Side-chain changes in a minibinder against a zinc protease

The target was a predicted secreted Zn-dependent protease from Pseudomonadaceae.

Target sequence: MLLASHQAKAKPVTDFELQHYEVTGSTIAEIKRSMAKKSPIRTGNKGFGGVTVWSLDTTYTTVETPDGGCEVRDPKVFLKVKIVLPKLRPGPRLSRQARAEWERFLGALRAHEMLHAKNGLYTAETIEKRMTNLRTKVSCHRTKEVLNQGSQALISNITQRDRDMDRDTRHGETQGAYLDDRVDLHQQAVRR

Starting binder: MEEKEIEVSIDGKNWKKVKAKLDFESREEIAKEILKKDDFFGILFFRPVKDDEEPMMKIVMVF

Computed backbone of the complex, before any changes:
Amino acid sequence: MLLASHQAKAKPVTDFELQHYEVTGSTIAEIKRSMAKKSPIRTGNKGFGGVTVWSLDTTYTTVETPDGGCEVRDPKVFLKVKIVLPKLRPGPRLSRQARAEWERFLGALRAHEMLHAKNGLYTAETIEKRMTNLRTKVSCHRTKEVLNQGSQALISNITQRDRDMDRDTRHGETQGAYLDDRVDLHQQAVRR
Amino acid sequence: MEEKEIEVSIDGKNWKKVKAKLDFESREEIAKEILKKDDFFGILFFRPVKDDEEPMMKIVMVF
Repeated sequence: MLLASHQAKAKPVTDFELQHYEVTGSTIAEIKRSMAKKSPIRTGNKGFGGVTVWSLDTTYTTVETPDGGCEVRDPKVFLKVKIVLPKLRPGPRLSRQARAEWERFLGALRAHEMLHAKNGLYTAETIEKRMTNLRTKVSCHRTKEVLNQGSQALISNITQRDRDMDRDTRHGETQGAYLDDRVDLHQQAVRR
Repeated sequence: MEEKEIEVSIDGKNWKKVKAKLDFESREEIAKEILKKDDFFGILFFRPVKDDEEPMMKIVMVF
């Protein structure tokens, strides 16, 4: 009788890192300009507020089976996620309204970037599940090819979903990841 | 970590040999270099040049 651990799956080893780039300004308009210059990722003359980078590594071994097939053994998936968000330099004087708008924006931006991170986690989990207890009826050479092609197809599909999300949300703007500098005009009226 | 000869690809079909370190930061730098002329961020696939006993796939995604 073969006793197999059908529920024993190795979860991906995950590492999450939050980094910041520094922005400056005493009004929302000034902060927007600072972000456009300081963002670590720029397309044309527009910088994005945040960025998500993730890396996925896989390892496994193979054993040829007596029937000419292949058994995948000891699969491991490693996922590293890095999110980079803006951080306002200490010391700038912000009105209460500008501070509130900044904090609202940061919350929305973080939530948007976490959607990209969740896609990375989904990808890592899916690849690991596919490799777990995998047996094929083709050579180990062909099995490795099929695994690589399948993982590349999955990653391409998930990347397309990420691109579609960023296009459809304008990099999170429809989800609230935009700074509304009209609060500066309200603040000017109040201060006077 | 030491540099190794590896292959990289943006599409999984066309592969280019490079020498690179395989830590996260080094792979991110290579991905940003190769992808920075695109309007969108994307994928860089990494694979070994030599077929060895322990297959690996390394990917960096930037968004």

All structures and binding effects described here were computed rather than measured.

The first mutant was R27Y, and the prediction was a large impairment of binding relative to the starting design. On the binder's first helix, R27 had formed a salt bridge with target D57, whereas tyrosine found no lasting partner. Losing the positive charge opposite that aspartate probably explained the drop. The starting design remained the template, the best design so far and the basis for the next mutant.

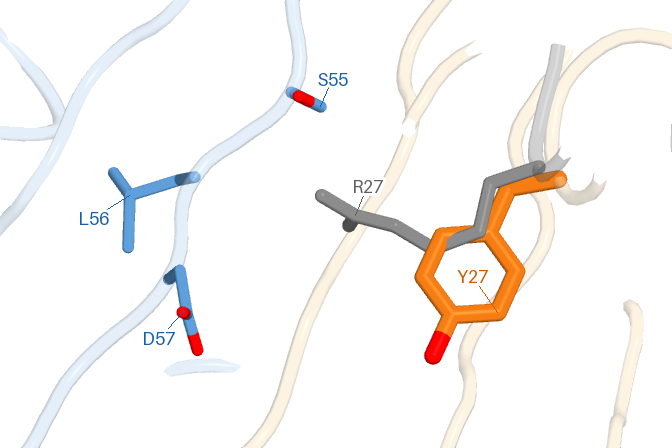
R27Y beside target S55, L56 and D57, with the old side chain gray, the new one orange and target residues blue. Here and below, any dashes link polar atoms that lie close in one sampled model; the description keeps to bonds found in a majority of the models.

The D39M+M61F+F63N mutant was predicted to bind about as strongly as the template, and was not kept. In the binder's fourth strand, M61 had made a backbone hydrogen bond with target W54 and packed against W54 and T159; phenylalanine lay against target V53 instead. Asparagine at 63 traded target T52, H116 and D162 for V51, while loop position 39 lost a faint contact. The contacts did not explain why so much rearrangement cost so little.

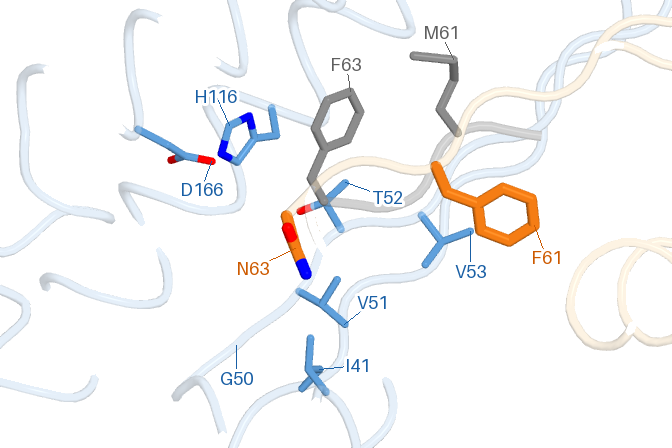
F63N and M61F with target V51, T52, V53 and H116.

The binder bearing I30L+D39G+M57L+F63A was predicted to engage the target more tightly than the template did, and it became the new template. Helix position 30 had no consistent target contact before or after, and position 39 still only grazed target T43. Loop residue 57 gave up packing against target N148, S151 and Q152, and the small A63 merely brushed the area around target T52 and H116. These lighter contacts offered no clear reason for the gain, and no single change could be credited.

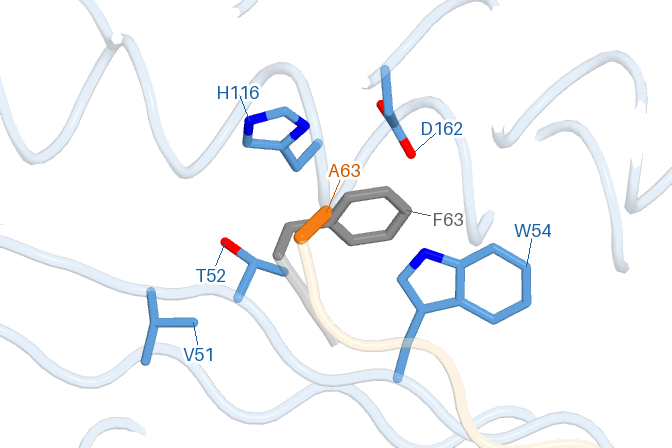
F63A among target V51, T52, W54, H116 and D162.

For G12T+I43W+V60S+A63R, computed binding was far lower than the template's. Yet binder R63 formed salt bridges with target E113 and D166 and hydrogen bonds to nearby histidines. In the binder's third strand, W43 reached target W54, while loop residue T12 met target Q152 and S60 stayed marginal. Binder F41, however, lost target I41. The bulky replacements may have fitted poorly despite their added contacts.

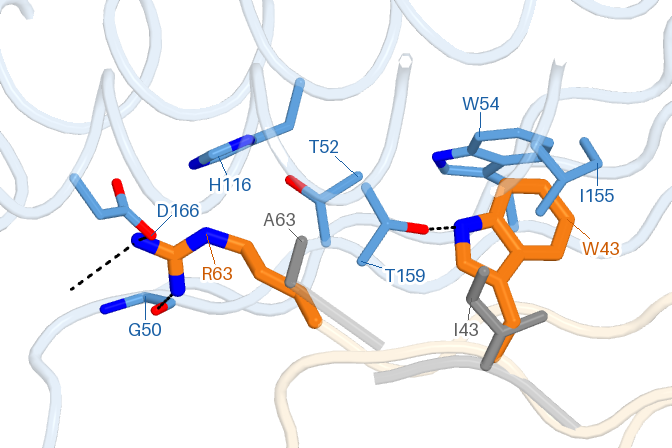
A63R and I43W with target T52, W54, H116, I155, T159 and D166.

F24L+K32L+L57R+V62A brought a large predicted impairment relative to the template. On the binder's helix, F24 had spread across target V53, S55, K80 and K82, but leucine reached only K80, and binder E28 also came away from target V53. The other changed positions had made only glancing contacts. A broad aromatic ring probably covered this stretch of target sheet better than leucine could, although F24L was not tested alone.

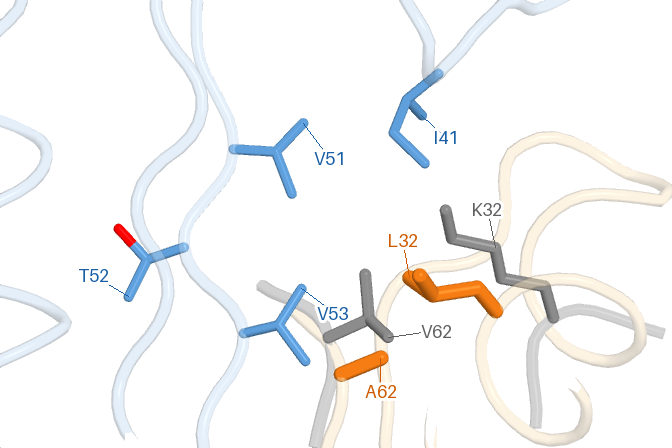
V62A and K32L near target I41, V51, T52 and V53.

The F24L+E25L+M56E+M61G mutant was expected to bind far less strongly than the template. It could not be placed reliably on the target, so its contacts were unknown. Helix residue E25, loop residue M56 and strand residue M61 had only skimmed the target. Removing the F24 ring again and putting flexible glycine into a strand were both plausible causes.

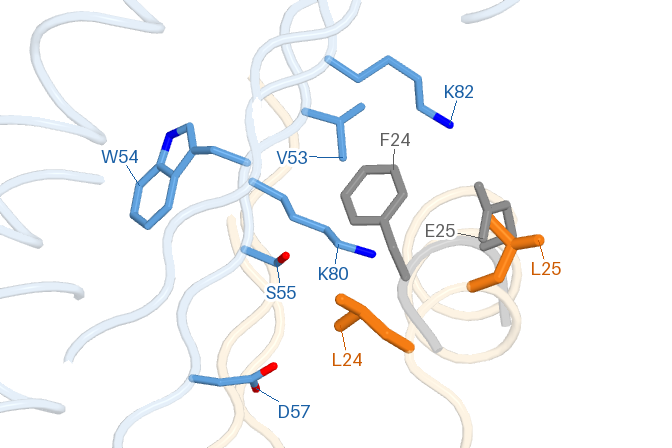
F24L and E25L with target V53, S55, K80 and K82.

With I59V alone, the binder was modelled as engaging the target more tightly than the template did. In the fourth strand, isoleucine had rested against target S55; valine made a backbone hydrogen bond with target L56 and packed against L56 and I155. Binder L57 also gained target T58 and I155, and binder K32 gained target I41. Valine keeps the branched shape that suits a strand but is one carbon smaller, which probably let the binder and target strands pair more closely. This mutant became the template.

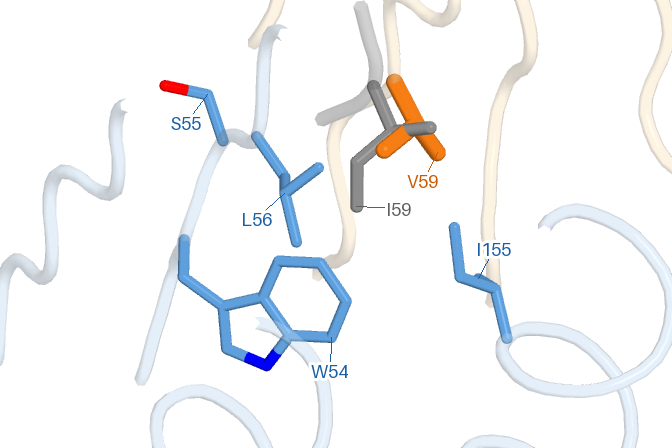
I59V beside target W54, S55, L56 and I155.

For the loop changes F40V+E54Q+P55H, predicted binding was lower than the template's. Binder Q54 lay against target Y60 but lacked the glutamate's salt bridge to target K144, and binder H55 left K144 for a hydrogen bond to the backbone of target T58. Binder V40 kept target I41 and exchanged R42 for F48. The whole binder shifted, and its L57 lost backbone pairing with target T58, so the cost may have been spread across the interface.

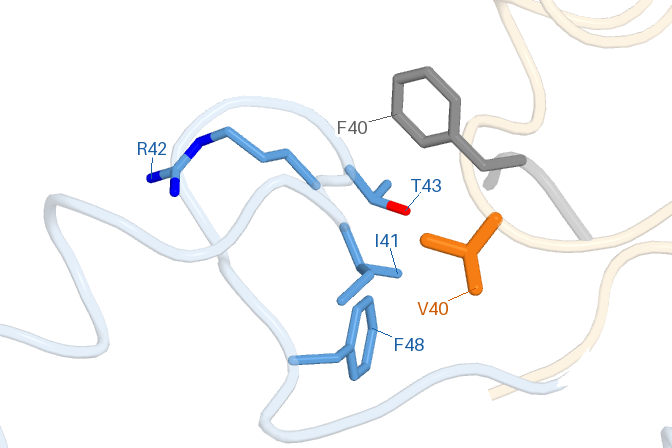
F40V with target I41, R42, T43 and F48.

F41W gave a predicted impairment compared with the template. In this binder loop, tryptophan touched the same target residues as phenylalanine: I41, F48 and H171. Elsewhere, binder K58 gained packing against target D57, but binder K32 and F40 lost target I41, and binder L57 lost target I155. The larger ring apparently fitted at the expense of other contacts.

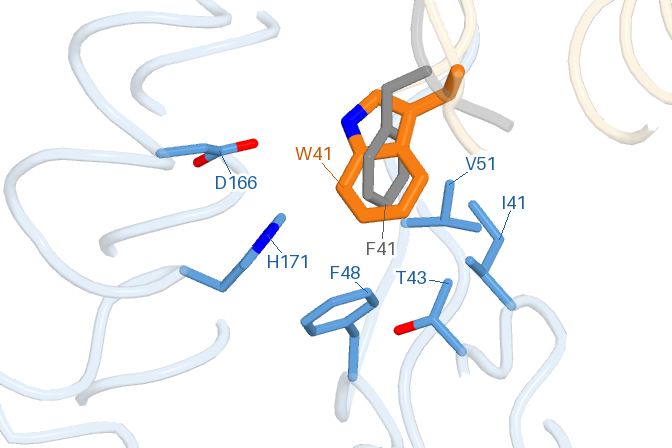
F41W among target I41, F48, D166 and H171.

The F45V mutant was computed to bind less strongly than the template. From the binder's third strand, F45 had covered Q152 and I155 on a target helix. Valine reached only Q152, and binder V59 lost its packing against target L56. The shorter side chain was probably unable to span the gap to the hydrophobic target I155.

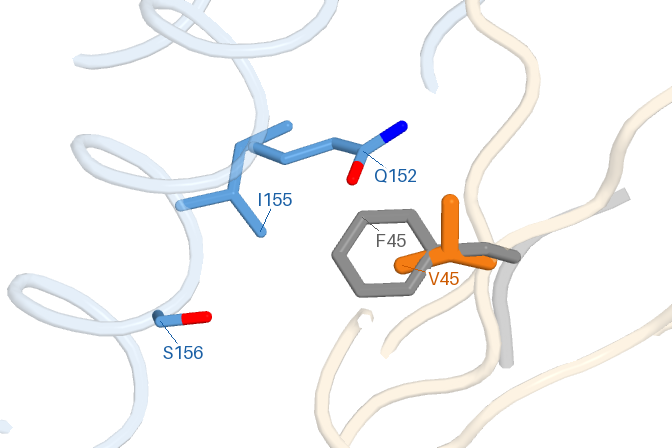
F45V facing target Q152, I155 and S156.

The binder bearing K16E+L57I+V59M was predicted to hold the target less tightly than the template did. Position 16, in the second strand, had no lasting target contact in either form. Backbone pairing survived at 57 and 59, but binder I57 packed against target N148 and S151 instead of L56, T58 and I155, while the longer M59 added target W54 and S55. The result suggested that side-chain fit mattered even with the strands still paired.

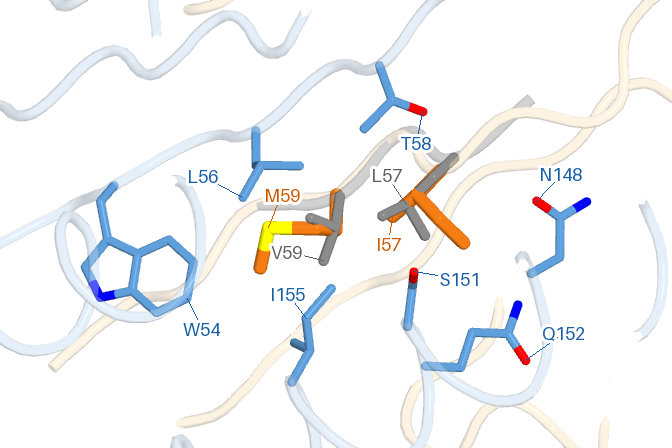
L57I and V59M with target W54, L56, T58, N148, S151 and I155.

For E28L+F41M+L57M, modelled binding was lower than the template's. On the binder's helix, L28 kept target V53 but could not replace the salt bridge to target K82. Binder M41 left target I41, F48 and H171 for R163 and D166, and binder M57 lost the backbone bonds to target T58. A new salt bridge from binder E25 to target K82 apparently did not make up for these losses.

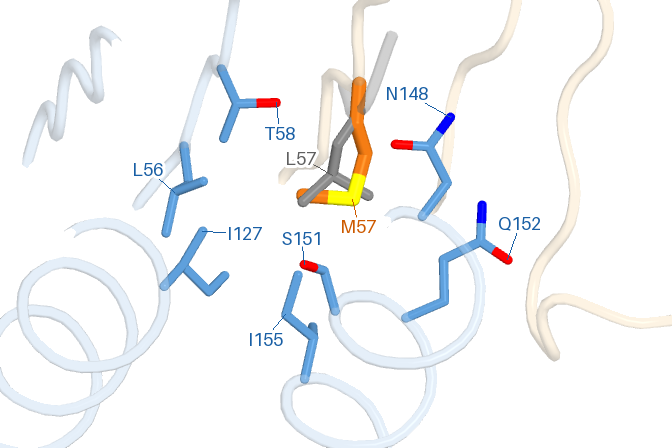
L57M near target L56, T58, N148, S151 and I155.

K32F+L57T+A63Y produced a large predicted impairment relative to the template. Binder F32 added target V53 to its contact with I41, but T57 lost backbone pairing with target T58, and Y63 lost it with target T52. The binder's pairing segment thus came loose at both ends, which probably outweighed the extra packing from the helix.

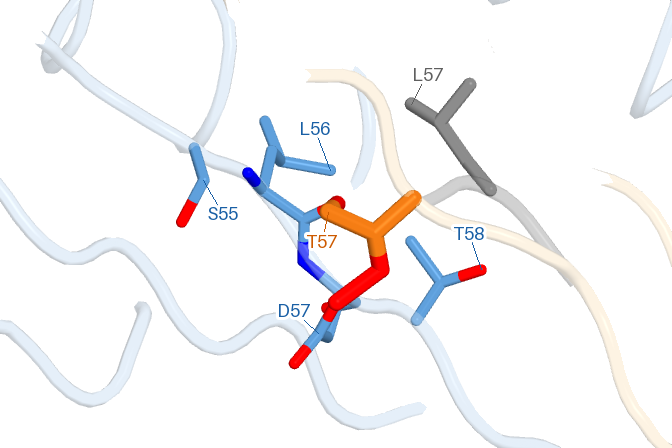
L57T beside target S55, L56, D57 and T58, with the old binder laid onto the new pose.

The R27F+F45S+V59K+V62S mutant was predicted to bind far less strongly than the template. No dependable bound arrangement emerged, so only the old contacts offered clues. The changes removed the arginine that paired with target D57 and put polar or charged groups where hydrophobic ones had met target V53, L56 and I155. Any of these could have contributed.

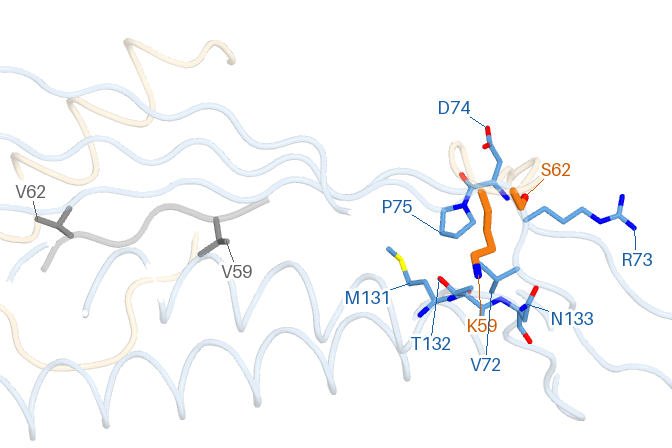
V62S and V59K, with the mutant laid onto the earlier design's pose and target V72, R73, D74 and M131 drawn.

The binder bearing F24H+F45Y+E54M+L57Q was expected to engage the target far less tightly than the template did. Binder H24 hydrogen-bonded to target S55 but kept packing only against K80. Binder Y45 lost target I155, M54 lost the salt bridge to target K144, and Q57 exchanged its pairing with target T58 for a hydrogen bond to D57. New polar contacts also appeared elsewhere, but they seemed a poor substitute for hydrophobic packing and strand pairing.

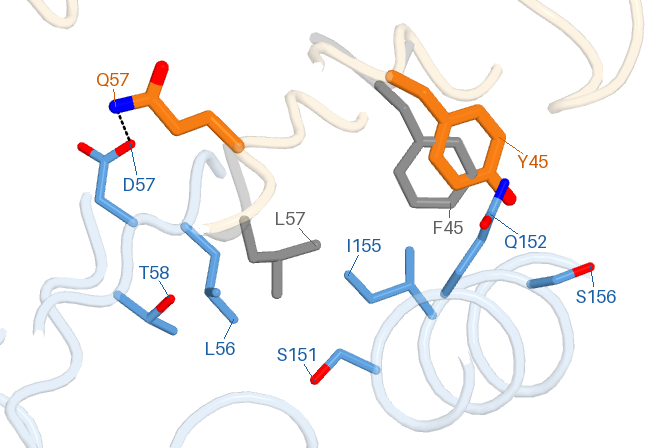
L57Q and F45Y with target L56, D57, T58, Q152 and I155.

For G39D+L57I+K58L, predicted binding was lower than the template's. Binder D39 only grazed target R163, I57 lost its bonds to target T58, and strand position 58 lost its salt bridge to target D57. The backbone of target L56 now paired with binder L58 rather than V59, and target W54 paired with binder V60. The strand had apparently slipped by one residue, perhaps because leucine favored the hydrophobic site at target L56 and I155.

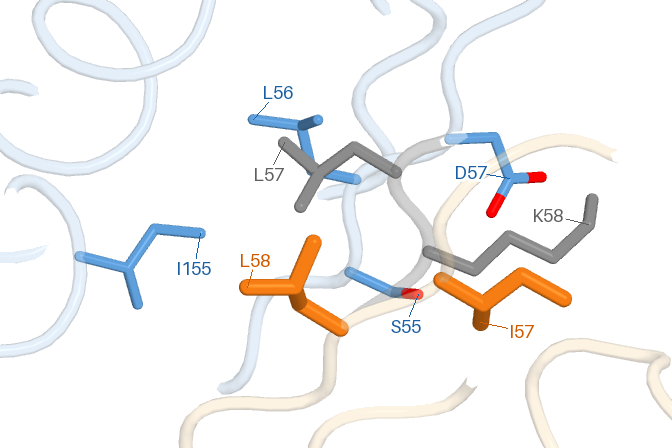
L57I and K58L near target S55, L56, D57 and I155, with the old binder laid onto the new pose.

I43V+P55N+V62I gave a predicted improvement over the template and was kept. Binder V43 retained target T159 but let go of I155 and S156, N55 lost target K144, and I62 lay against target V53 as valine had. Binder A63 gained packing against target D162. The end of the strand may have settled better, but the contacts did not clearly explain the gain or single out one change.

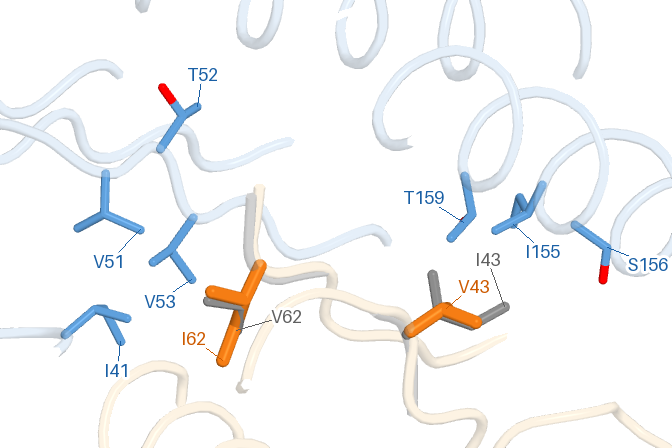
I43V and V62I with target V53, I155, S156 and T159.

That last mutant was the best design overall, with predicted binding far better than at the start. It carried I30L+D39G+I43V+P55N+M57L+I59V+V62I+F63A.

Final binder: MEEKEIEVSIDGKNWKKVKAKLDFESREELAKEILKKDGFFGVLFFRPVKDDEENMLKVVMIA

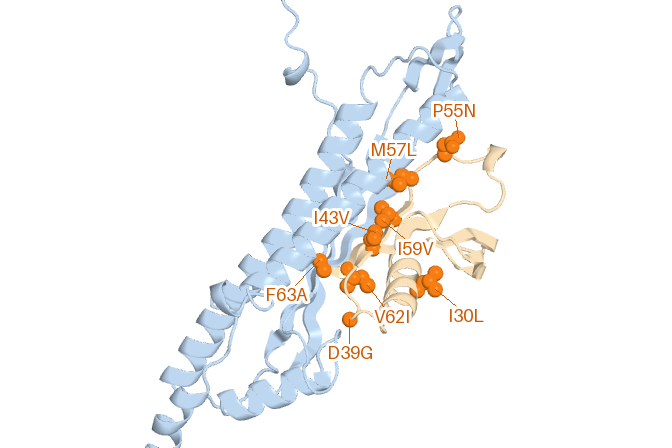
The final complex, with the target pale blue, the binder pale orange and side chains that differ from the start as orange spheres.

The predictions favored a binder that extended the target's sheet, with binder L57, V59, M61 and A63 pairing through their backbones with target T58, L56, W54 and T52, respectively. Modest nonpolar side chains suited this segment: leucine at 57, valine at 59 and alanine at 63, although only the valine's benefit was isolated. Every mutant that replaced L57 fared worse, always in company with other changes.

Around that strand, the predictions favored phenylalanine at binder position 24 over target V53 and K80, at 41 against target I41, F48 and H171, and at 45 against target Q152 and I155. Branched hydrophobic residues at binder 43 and 62 met target T159 and V53. The favored charges were complementary, with binder R27 and K58 facing target D57, and binder E25 and E28 facing target K80 and K82.

The predictions argued against removing the charge at binder 27, enlarging F41 or shrinking F45. Combined changes also cautioned against replacing F24, putting polar residues at 57 or 59, or placing arginine or tyrosine at 63. Added contacts did not improve predicted binding when they came at the expense of the established strand pairing or aromatic packing.